# Reading antibody changes against Protocadherin-16

The target is a cadherin domain of human Protocadherin-16: PLNLLSTSVAENQPPGTLVTTLHAIDGDAGAFGRLRYSLLEAGPGPEGREAFALNSSTGELRARVPFDYEHTESFRLLVGAADAGNLSASVTVSVLVTGEDEYDPVF

The starting antibody Fv, numbered sequentially along each chain, is: VH: QVQLVQSGAEVKKPGSSVKVSCKASGGTFNRYNYHWVRQAPGQGLEWMGIIFPLFRTTYYNQRFKGRVTITADESTSTAYMELSSLRSEDTAVYYCARDFGLDSQSHAMDVWGQGTLVTVSS VL: DIVMTQTPLSLSVTPGQPASISCRSSQSLDIDEDNAALHWYLQKPGQSPQLLIYEASNRFSGVPDRFSGSGSGTDFTLKISRVEAEDVGVYYCMQSFHAPFTFGQGTKLEIK

The two are predicted to dock like this:
Amino acid sequence: PLNLLSTSVAENQPPGTLVTTLHAIDGDAGAFGRLRYSLLEAGPGPEGREAFALNSSTGELRARVPFDYEHTESFRLLVGAADAGNLSASVTVSVLVTGEDEYDPVF
Amino acid sequence: QVQLVQSGAEVKKPGSSVKVSCKASGGTFNRYNYHWVRQAPGQGLEWMGIIFPLFRTTYYNQRFKGRVTITADESTSTAYMELSSLRSEDTAVYYCARDFGLDSQSHAMDVWGQGTLVTVSS
Amino acid sequence: DIVMTQTPLSLSVTPGQPASISCRSSQSLDIDEDNAALHWYLQKPGQSPQLLIYEASNRFSGVPDRFSGSGSGTDFTLKISRVEAEDVGVYYCMQSFHAPFTFGQGTKLEIK
């Protein structure tokens, strides 16, 4: 997909930790349709879908489990935003799991 | 038929450790998450922690200050809770409980073990 | 930690009469607009807790329809439309929105 967002969550965070809040852009200024977010795909395997909760109204993406950097380094999620059940947009979200004391990212 | 069967009652001395087992039957072990909850005599319920077998992670209630270790063995479909440095205040019934896991986004505990009484006395 | 407060802590009810138990949280438990991470358990005398209601309003399998749950945000209610002798025990609310997961203090229901 053309839209890709990157975000991160530190390992060992409590179940329920906020990862990010997603915002769909309304193409009509001043119009406020009721958009609902949904998690269309999540990987790898069942681990991806089990790992996150997405608030369909607010776009808040929360970790459902604490992560272990050495077990899973990242997740890839496809998130859709729909108006009245018609898909309006989608974005791929890359969620990186970071080490608890990680503070010197170098290429 | 889904069941959680716990190990039997134990009497322990202060300063020792206890390890309680919780054998799951009637489902795929890694599909679910397992909680430990304790109840001191005449008191309410206190959440101790959770293990996520699929992710190989755990999360502990910090009130136990690293005295709790929760583990699981998929090959035997058994979860374990070990509480170390026991004190008289740790006398309680210890429950294991399964949540909905992959069947729901909530961590509601739909299946509970029968409880294991741990008595800590000198 | 999210604090869960139940009221009343004790309830004495004539059989056949309704009962209502309140649970308030120190912050919103809403997962989305229709669901909250709030659950109700009953612990009958001498037994393990059992799930009654999950996600505020969903009745768990096998739970009689005289039990209902409602609420959102920080304010939740469990209602029993007609109390029966088998309903005696301690009722707990619990949040699973953010660990550590926490229970209310419990509400003891007795028959008078």

All structures and effects on binding here are computed estimates, and none has been tested by experiment.

## VH T57->Y + VH G101->T + VL D34->Q

What happens with tyrosine at VH 57 in CDR-H2, threonine at VH 101 in CDR-H3 and glutamine at VL 34 in CDR-L1? The mutant is predicted to be severely damaging, so the starting design remains the incumbent.

VH T57 hydrogen-bonds to the backbone of target P66 and lies against P66, F67 and D68, while the other two positions contribute little contact. Tyrosine may be too bulky here, but the mutant cannot be placed reliably, leaving the cause uncertain.

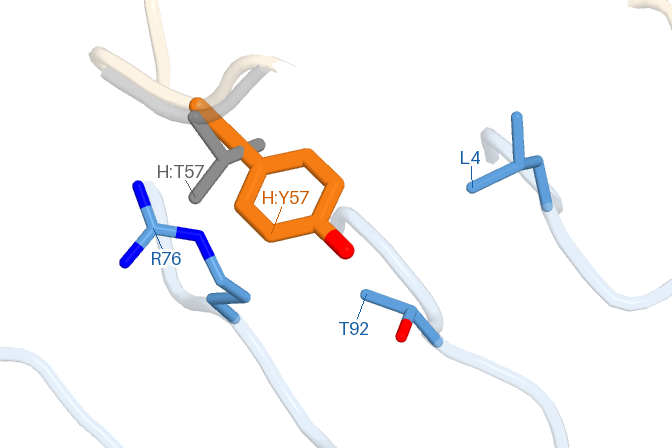
VH T57->Y near target L4, R76 and T92, with the old binder overlaid on the new pose (old side chain gray, new orange, target blue). Here and below, any dashes link polar atoms that lie close in one sampled model; the text goes by what most predictions agree on, which may be fewer bonds.

## VL H98->L

Does leucine suit VL 98 in CDR-L3? It is expected to help slightly, and this mutant becomes the incumbent.

Histidine rests on target P14 and G16, whereas leucine meets only G16. Meanwhile, VL D32 trades packing against target N55 for hydrogen bonds to S56. The benefit may come from this adjustment in CDR-L1.

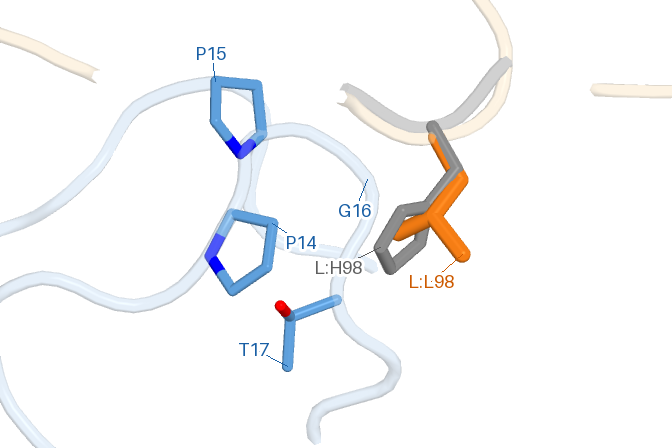
VL H98->L beside target P14, P15, G16 and T17.

## VH S106->Y + VL E33->T + VL F97->W

What about tyrosine at VH 106, threonine at VL 33 and tryptophan at VL 97? The predicted effect is strongly negative, and none is kept.

Threonine cannot reproduce the salt bridges from VL E33 to target R34 and R36. The larger rings might also crowd target R64, which VH S106 grazes, and R62, where VL F97 rests. Without a dependable model of the complex, these remain guesses.

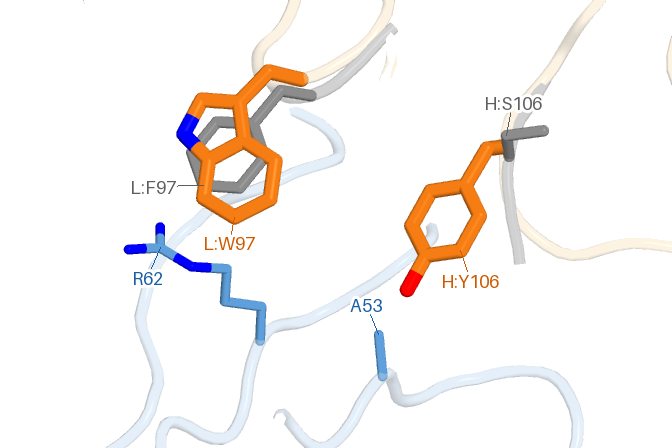
VL F97->W + VH S106->Y with target A53 and R62.

## VH L54->S + VH Q105->F + VL I31->H

How do serine at VH 54, phenylalanine at VH 105 and histidine at VL 31 fare together? They are predicted to be neutral, and the incumbent stays.

The small serine gives up leucine's packing against target E47. In CDR-H3, VH 105 moves from target A53 to R64, adding a backbone hydrogen bond, and the VL H31 backbone bonds to target N55. Losses and gains may cancel.

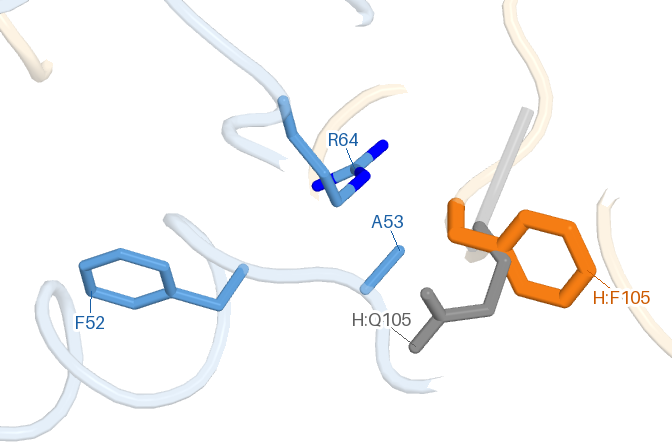
VH Q105->F among target F52, A53 and R64.

## VH L54->T + VH Q105->F + VL F97->L

And if VH F105 comes with threonine at VH 54 and leucine at VL 97? This combination is expected to hurt and is dropped.

VH F105 again engages target R64, and the other two positions still meet target E47 and R62. However, VL D32 loses its bonds to target S56, and VH T57 leaves target F67. These indirect losses may matter, as may removing the ring beside R62.

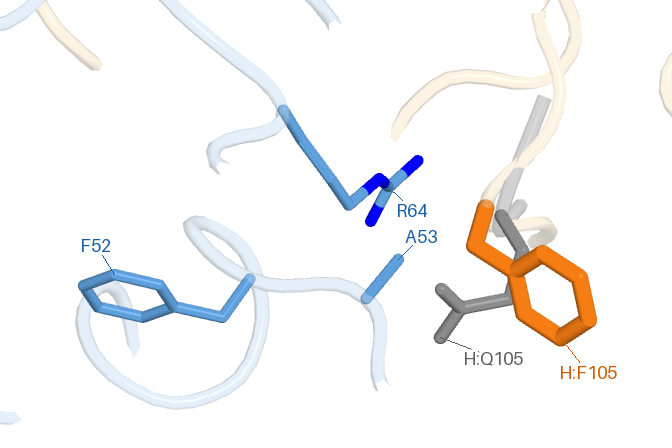
VH Q105->F with target F52, A53 and R64.

## VL D32->S

What does serine do in place of VL D32? It is predicted to be tolerated, with no gain to carry forward.

Aspartate's hydrogen bonds to target S56 disappear, but others form: VH N33 to target E50, VH Q105 to target R49, and VL I31 to target N55. The S56 bonds therefore seem replaceable.

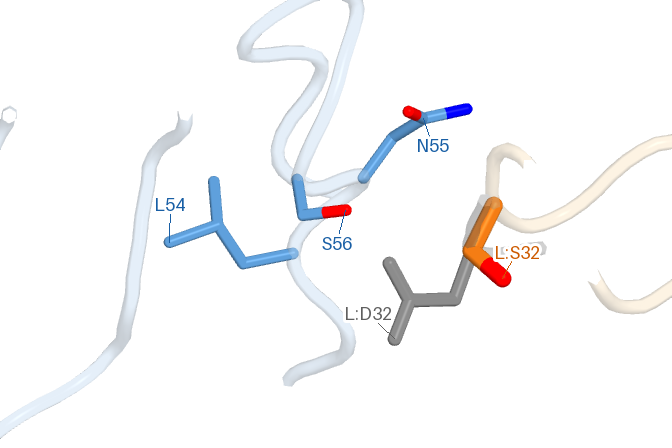
VL D32->S beside target L54, N55 and S56.

## VH L54->F + VH Q105->R + VL A99->G

Where do phenylalanine at VH 54, arginine at VH 105 and glycine at VL 99 lead? The mutant is predicted to be beneficial and takes over as incumbent.

VH F54 still contacts target E47, while VH R105 leaves target A53 and only brushes R64. Glycine keeps the backbone hydrogen bond to target P15 but sheds alanine's packing, perhaps letting neighbors settle closer. VH Y59 also gains target P66. No single change can take the credit.

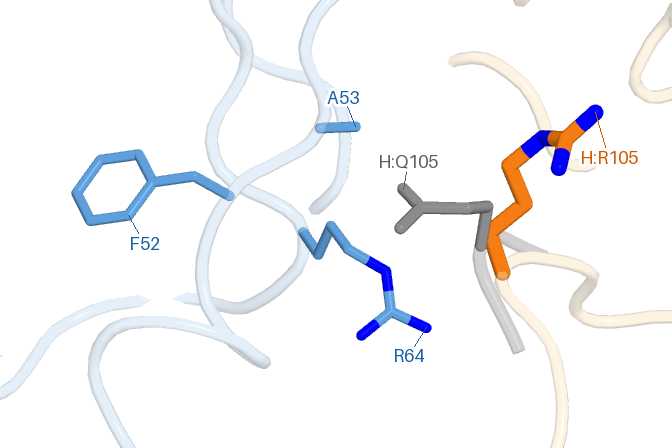
VH Q105->R near target F52, A53 and R64.

## VH R105->F + VH M109->L + VL G99->A

What if alanine returns to VL 99, with phenylalanine at VH 105 and leucine at VH 109? The predicted effect is negligible, so the incumbent holds.

VH F105 gains packing against target E50 and a backbone bond to R64, while VH 109 makes no lasting contact. Alanine regains target P15 as VL F101 loses it, suggesting that the methyl group and the ring compete.

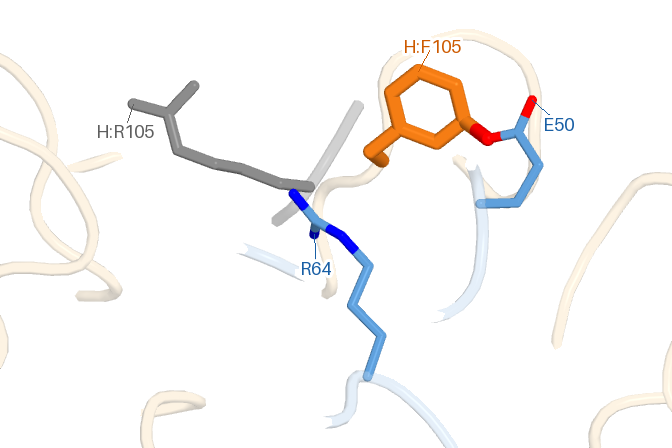
VH R105->F with target E50 and R64.

## VH L102->P + VH R105->E + VL L98->H

How does the interface take proline at VH 102, glutamate at VH 105 and histidine at VL 98? The set is predicted to be deleterious and is discarded.

Proline retains target E50, glutamate only skims R64, and histidine recovers P14. VH F55, though, loses target E47 and E50, which now form salt bridges with VH R31. Those charge pairs may not repay the lost aromatic packing.

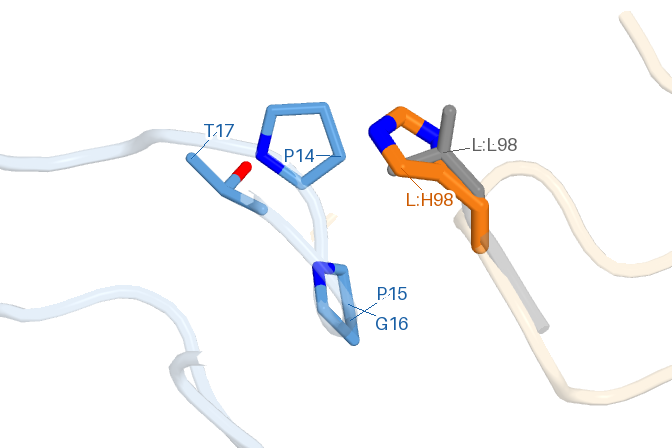
VL L98->H alongside target P14 through T17.

## VH R105->P

What does proline alone do at VH 105? The predicted effect is slightly positive, making this the incumbent.

Both residues make only glancing contact with target R64, so contacts do not explain the result. Proline may restrain CDR-H3 in a useful shape.

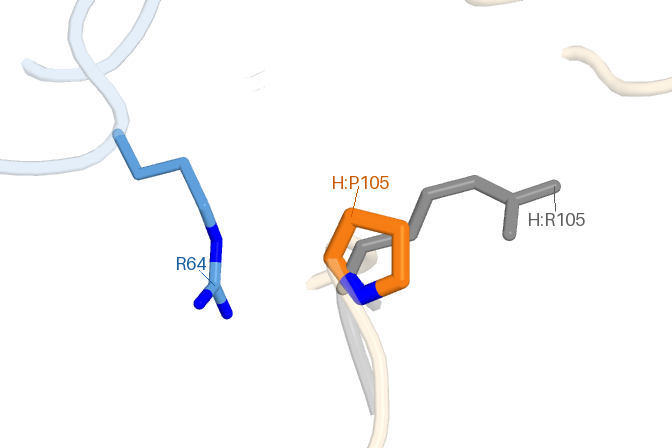
VH R105->P beside target R64.

## VH P105->Q + VL L98->H + VL G99->A

What follows from restoring the original VH Q105, VL H98 and VL A99? It is expected to hurt greatly, and the incumbent stands.

Each restored residue gains contact: glutamine with target R64, histidine with P14 and alanine with P15. Yet VL E33 loses its salt bridge to target R36, VL D32 a bond to target S56, and VL F101 its hold on target P15. Local gains apparently come at the expense of the wider VL fit.

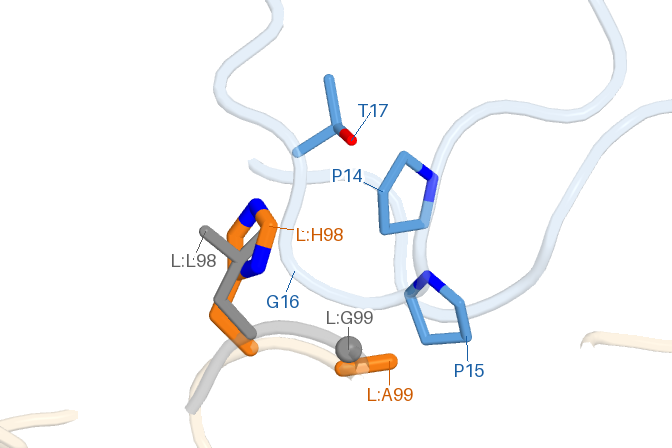
VL L98->H + VL G99->A with target P14 through T17.

## VH F54->Q

Can polar glutamine stand in for VH F54? The change is predicted to be neutral and is not adopted.

Glutamine keeps the packing against target E47, and its amide adds a hydrogen bond. Nearby, VH T57 gains target F67 and D68, while VH F55 loses target E50 and VH Y59 loses target P66. This looks like an even trade.

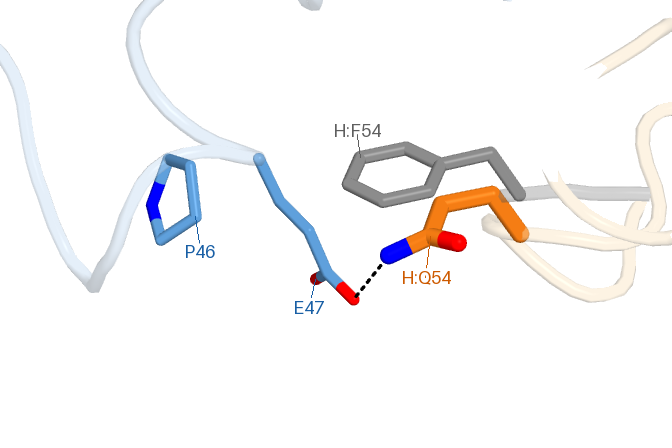
VH F54->Q next to target P46 and E47.

## VH P105->F + VL I31->H + VL G99->A

What comes of phenylalanine at VH 105, histidine at VL 31 and alanine at VL 99? The mutant is predicted to be damaging and is set aside.

Like proline, phenylalanine hardly reaches target R64. VL 31 loses its backbone bond to target N55, and alanine again meets target P15 as VL F101 withdraws. This time VH 105 offers no evident compensation.

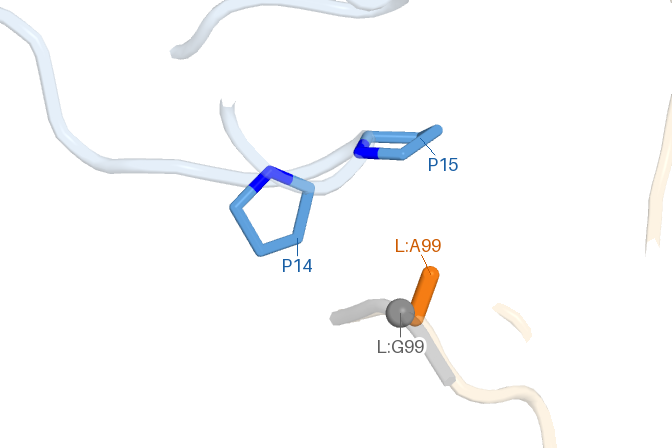
VL G99->A beside target P14 and P15.

## VL I31->H + VL F97->L + VL G99->A

What if only VL changes, taking histidine at 31, leucine at 97 and alanine at 99? The predicted effect is negative, so nothing is retained.

These positions keep their target partners, N55, R62 and P15. The likely costs lie elsewhere: VH F54 leaves target E47, VH T57 loses its bond to target P66, and VL F101 parts from target P15.

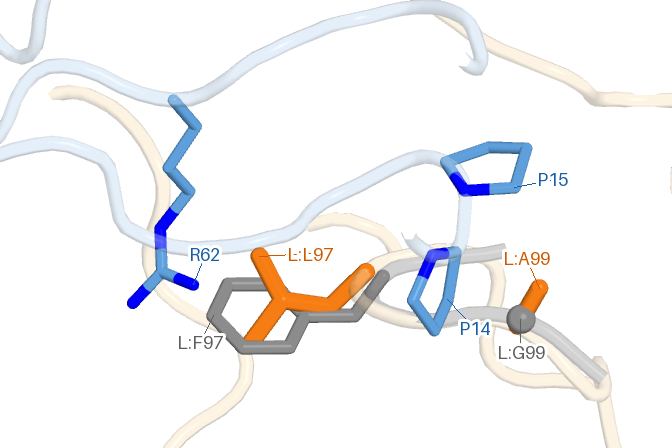
VL F97->L + VL G99->A with target P14, P15 and R62.

## VH T28->I + VH P105->R + VH H107->F

And if only VH changes, taking isoleucine at 28, arginine at 105 and phenylalanine at 107? This is predicted to be advantageous and becomes the incumbent.

Where proline scarcely reached the target, arginine hydrogen-bonds to the backbone of target R49 and F52 and forms a salt bridge with E50. It also packs against target R64 and makes a backbone bond to it, despite their like charges. VH F107 lies against R64, which histidine only grazed, while VH 28 in CDR-H1 makes no steady contact.

Arginine made none of these bonds alongside VH H107, so the new ring may help position it, although no mutant isolates that effect.

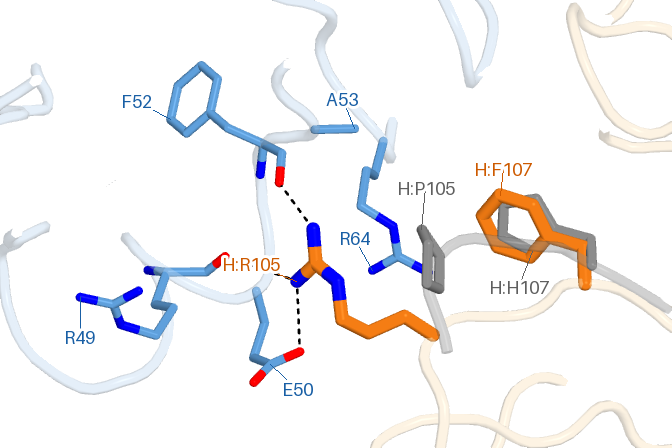
VH P105->R + VH H107->F among target R49, E50, F52, A53 and R64.

## VH F52->Y + VL D32->L + VL F97->W

How do tyrosine at VH 52, leucine at VL 32 and tryptophan at VL 97 compare? Together they are expected to hurt, leaving the incumbent in place.

Tyrosine keeps target V65 and P66 but loses P15, perhaps because its hydroxyl suits this nonpolar patch poorly. Leucine swaps the bonds to target S56 for packing along A53 to N55, and tryptophan adds A53. VH R105 also loses its salt bridge to target E50, another possible cost.

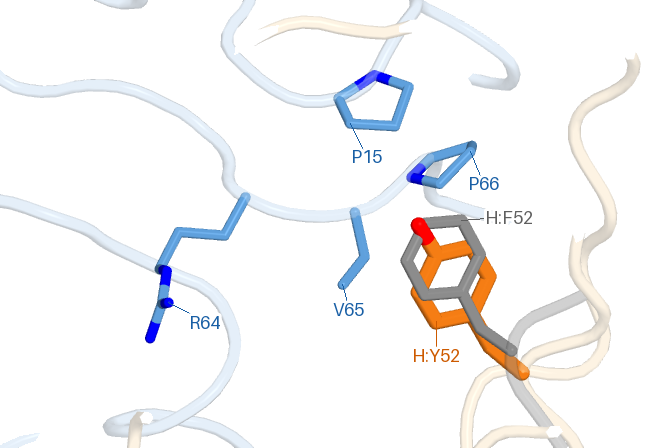
VH F52->Y near target P15, R64, V65 and P66.

## VH R105->Y + VL I31->K + VL L98->H

What of tyrosine at VH 105, lysine at VL 31 and histidine at VL 98? The combination is predicted to be deleterious and goes no further.

Tyrosine keeps the packing against target R64 but none of arginine's polar bonds, and VH F107 shifts from target R64 to P15. Lysine's backbone bond to target N55 and histidine's contact with P14 apparently fall short of compensating.

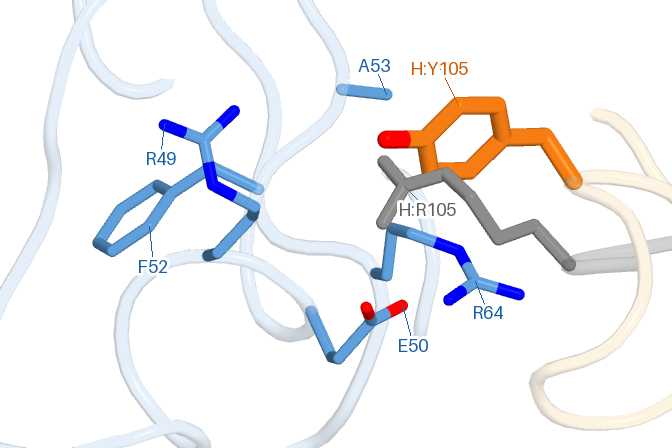
VH R105->Y among target R49, E50, F52, A53 and R64.

## VH F54->S + VH R105->Y + VL L98->H

What happens when VH Y105 and VL H98 come with serine at VH 54 instead? The mutant is predicted to be neutral, and the incumbent remains.

Serine gives up packing against target P46 and E47, and VL E33 loses its salt bridge to target R36. However, tyrosine now meets target A53 and keeps the backbone bond to R64, and VH F107 stays on R64. That fit may offset the losses, so arginine does not seem indispensable.

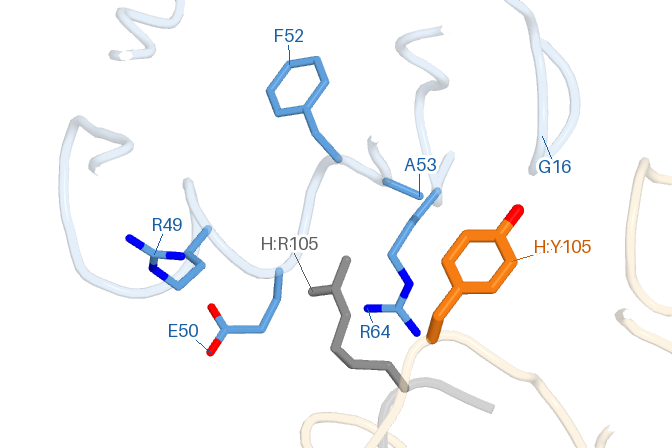
VH R105->Y with target G16, R49, E50, F52, A53 and R64.

## What does this target want from a binder?

The best design carries VH T28->I + VH L54->F + VH Q105->R + VH H107->F + VL H98->L + VL A99->G and is predicted to bind far better than the start: VH: QVQLVQSGAEVKKPGSSVKVSCKASGGIFNRYNYHWVRQAPGQGLEWMGIIFPFFRTTYYNQRFKGRVTITADESTSTAYMELSSLRSEDTAVYYCARDFGLDSRSFAMDVWGQGTLVTVSS VL: DIVMTQTPLSLSVTPGQPASISCRSSQSLDIDEDNAALHWYLQKPGQSPQLLIYEASNRFSGVPDRFSGSGSGTDFTLKISRVEAEDVGVYYCMQSFLGPFTFGQGTKLEIK

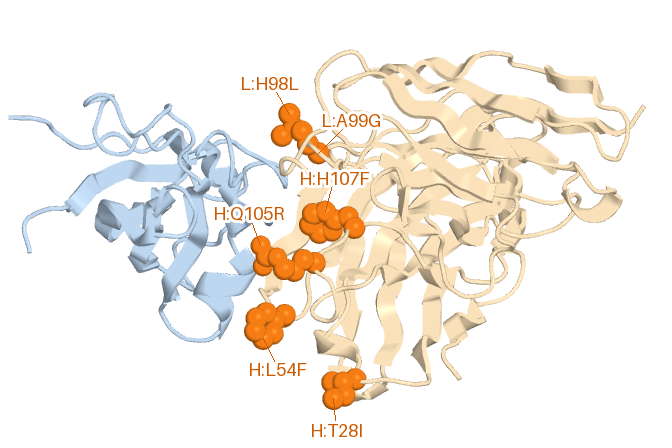
The final complex, with the target pale blue, the binder pale orange and side chains that differ from the start as orange spheres.

The predictions favor aromatic cover over the target's P15, V65 and P66 patch, supplied by VH F52, F55 and Y59 and VL F101, with a small VH T57 bonding to the target backbone. Beside target P15 and G16, they favor VL L98 slightly and, on evidence from combined changes only, VL G99.

Around target E50 and R64, the preferred pairing is VH R105 for polar bonds and VH F107 for packing. Acidic VL E33 complements target R36, and VL F97 rests on target R62. VH 54 tolerates glutamine, and VL 32 tolerates serine.

The predictions argue against bulk at VH 57 or 106, tyrosine at VH 52, and leucine or tryptophan at VL 97, though each appears only alongside other changes. Above all, they discourage gaining a local contact at the cost of the fit around it.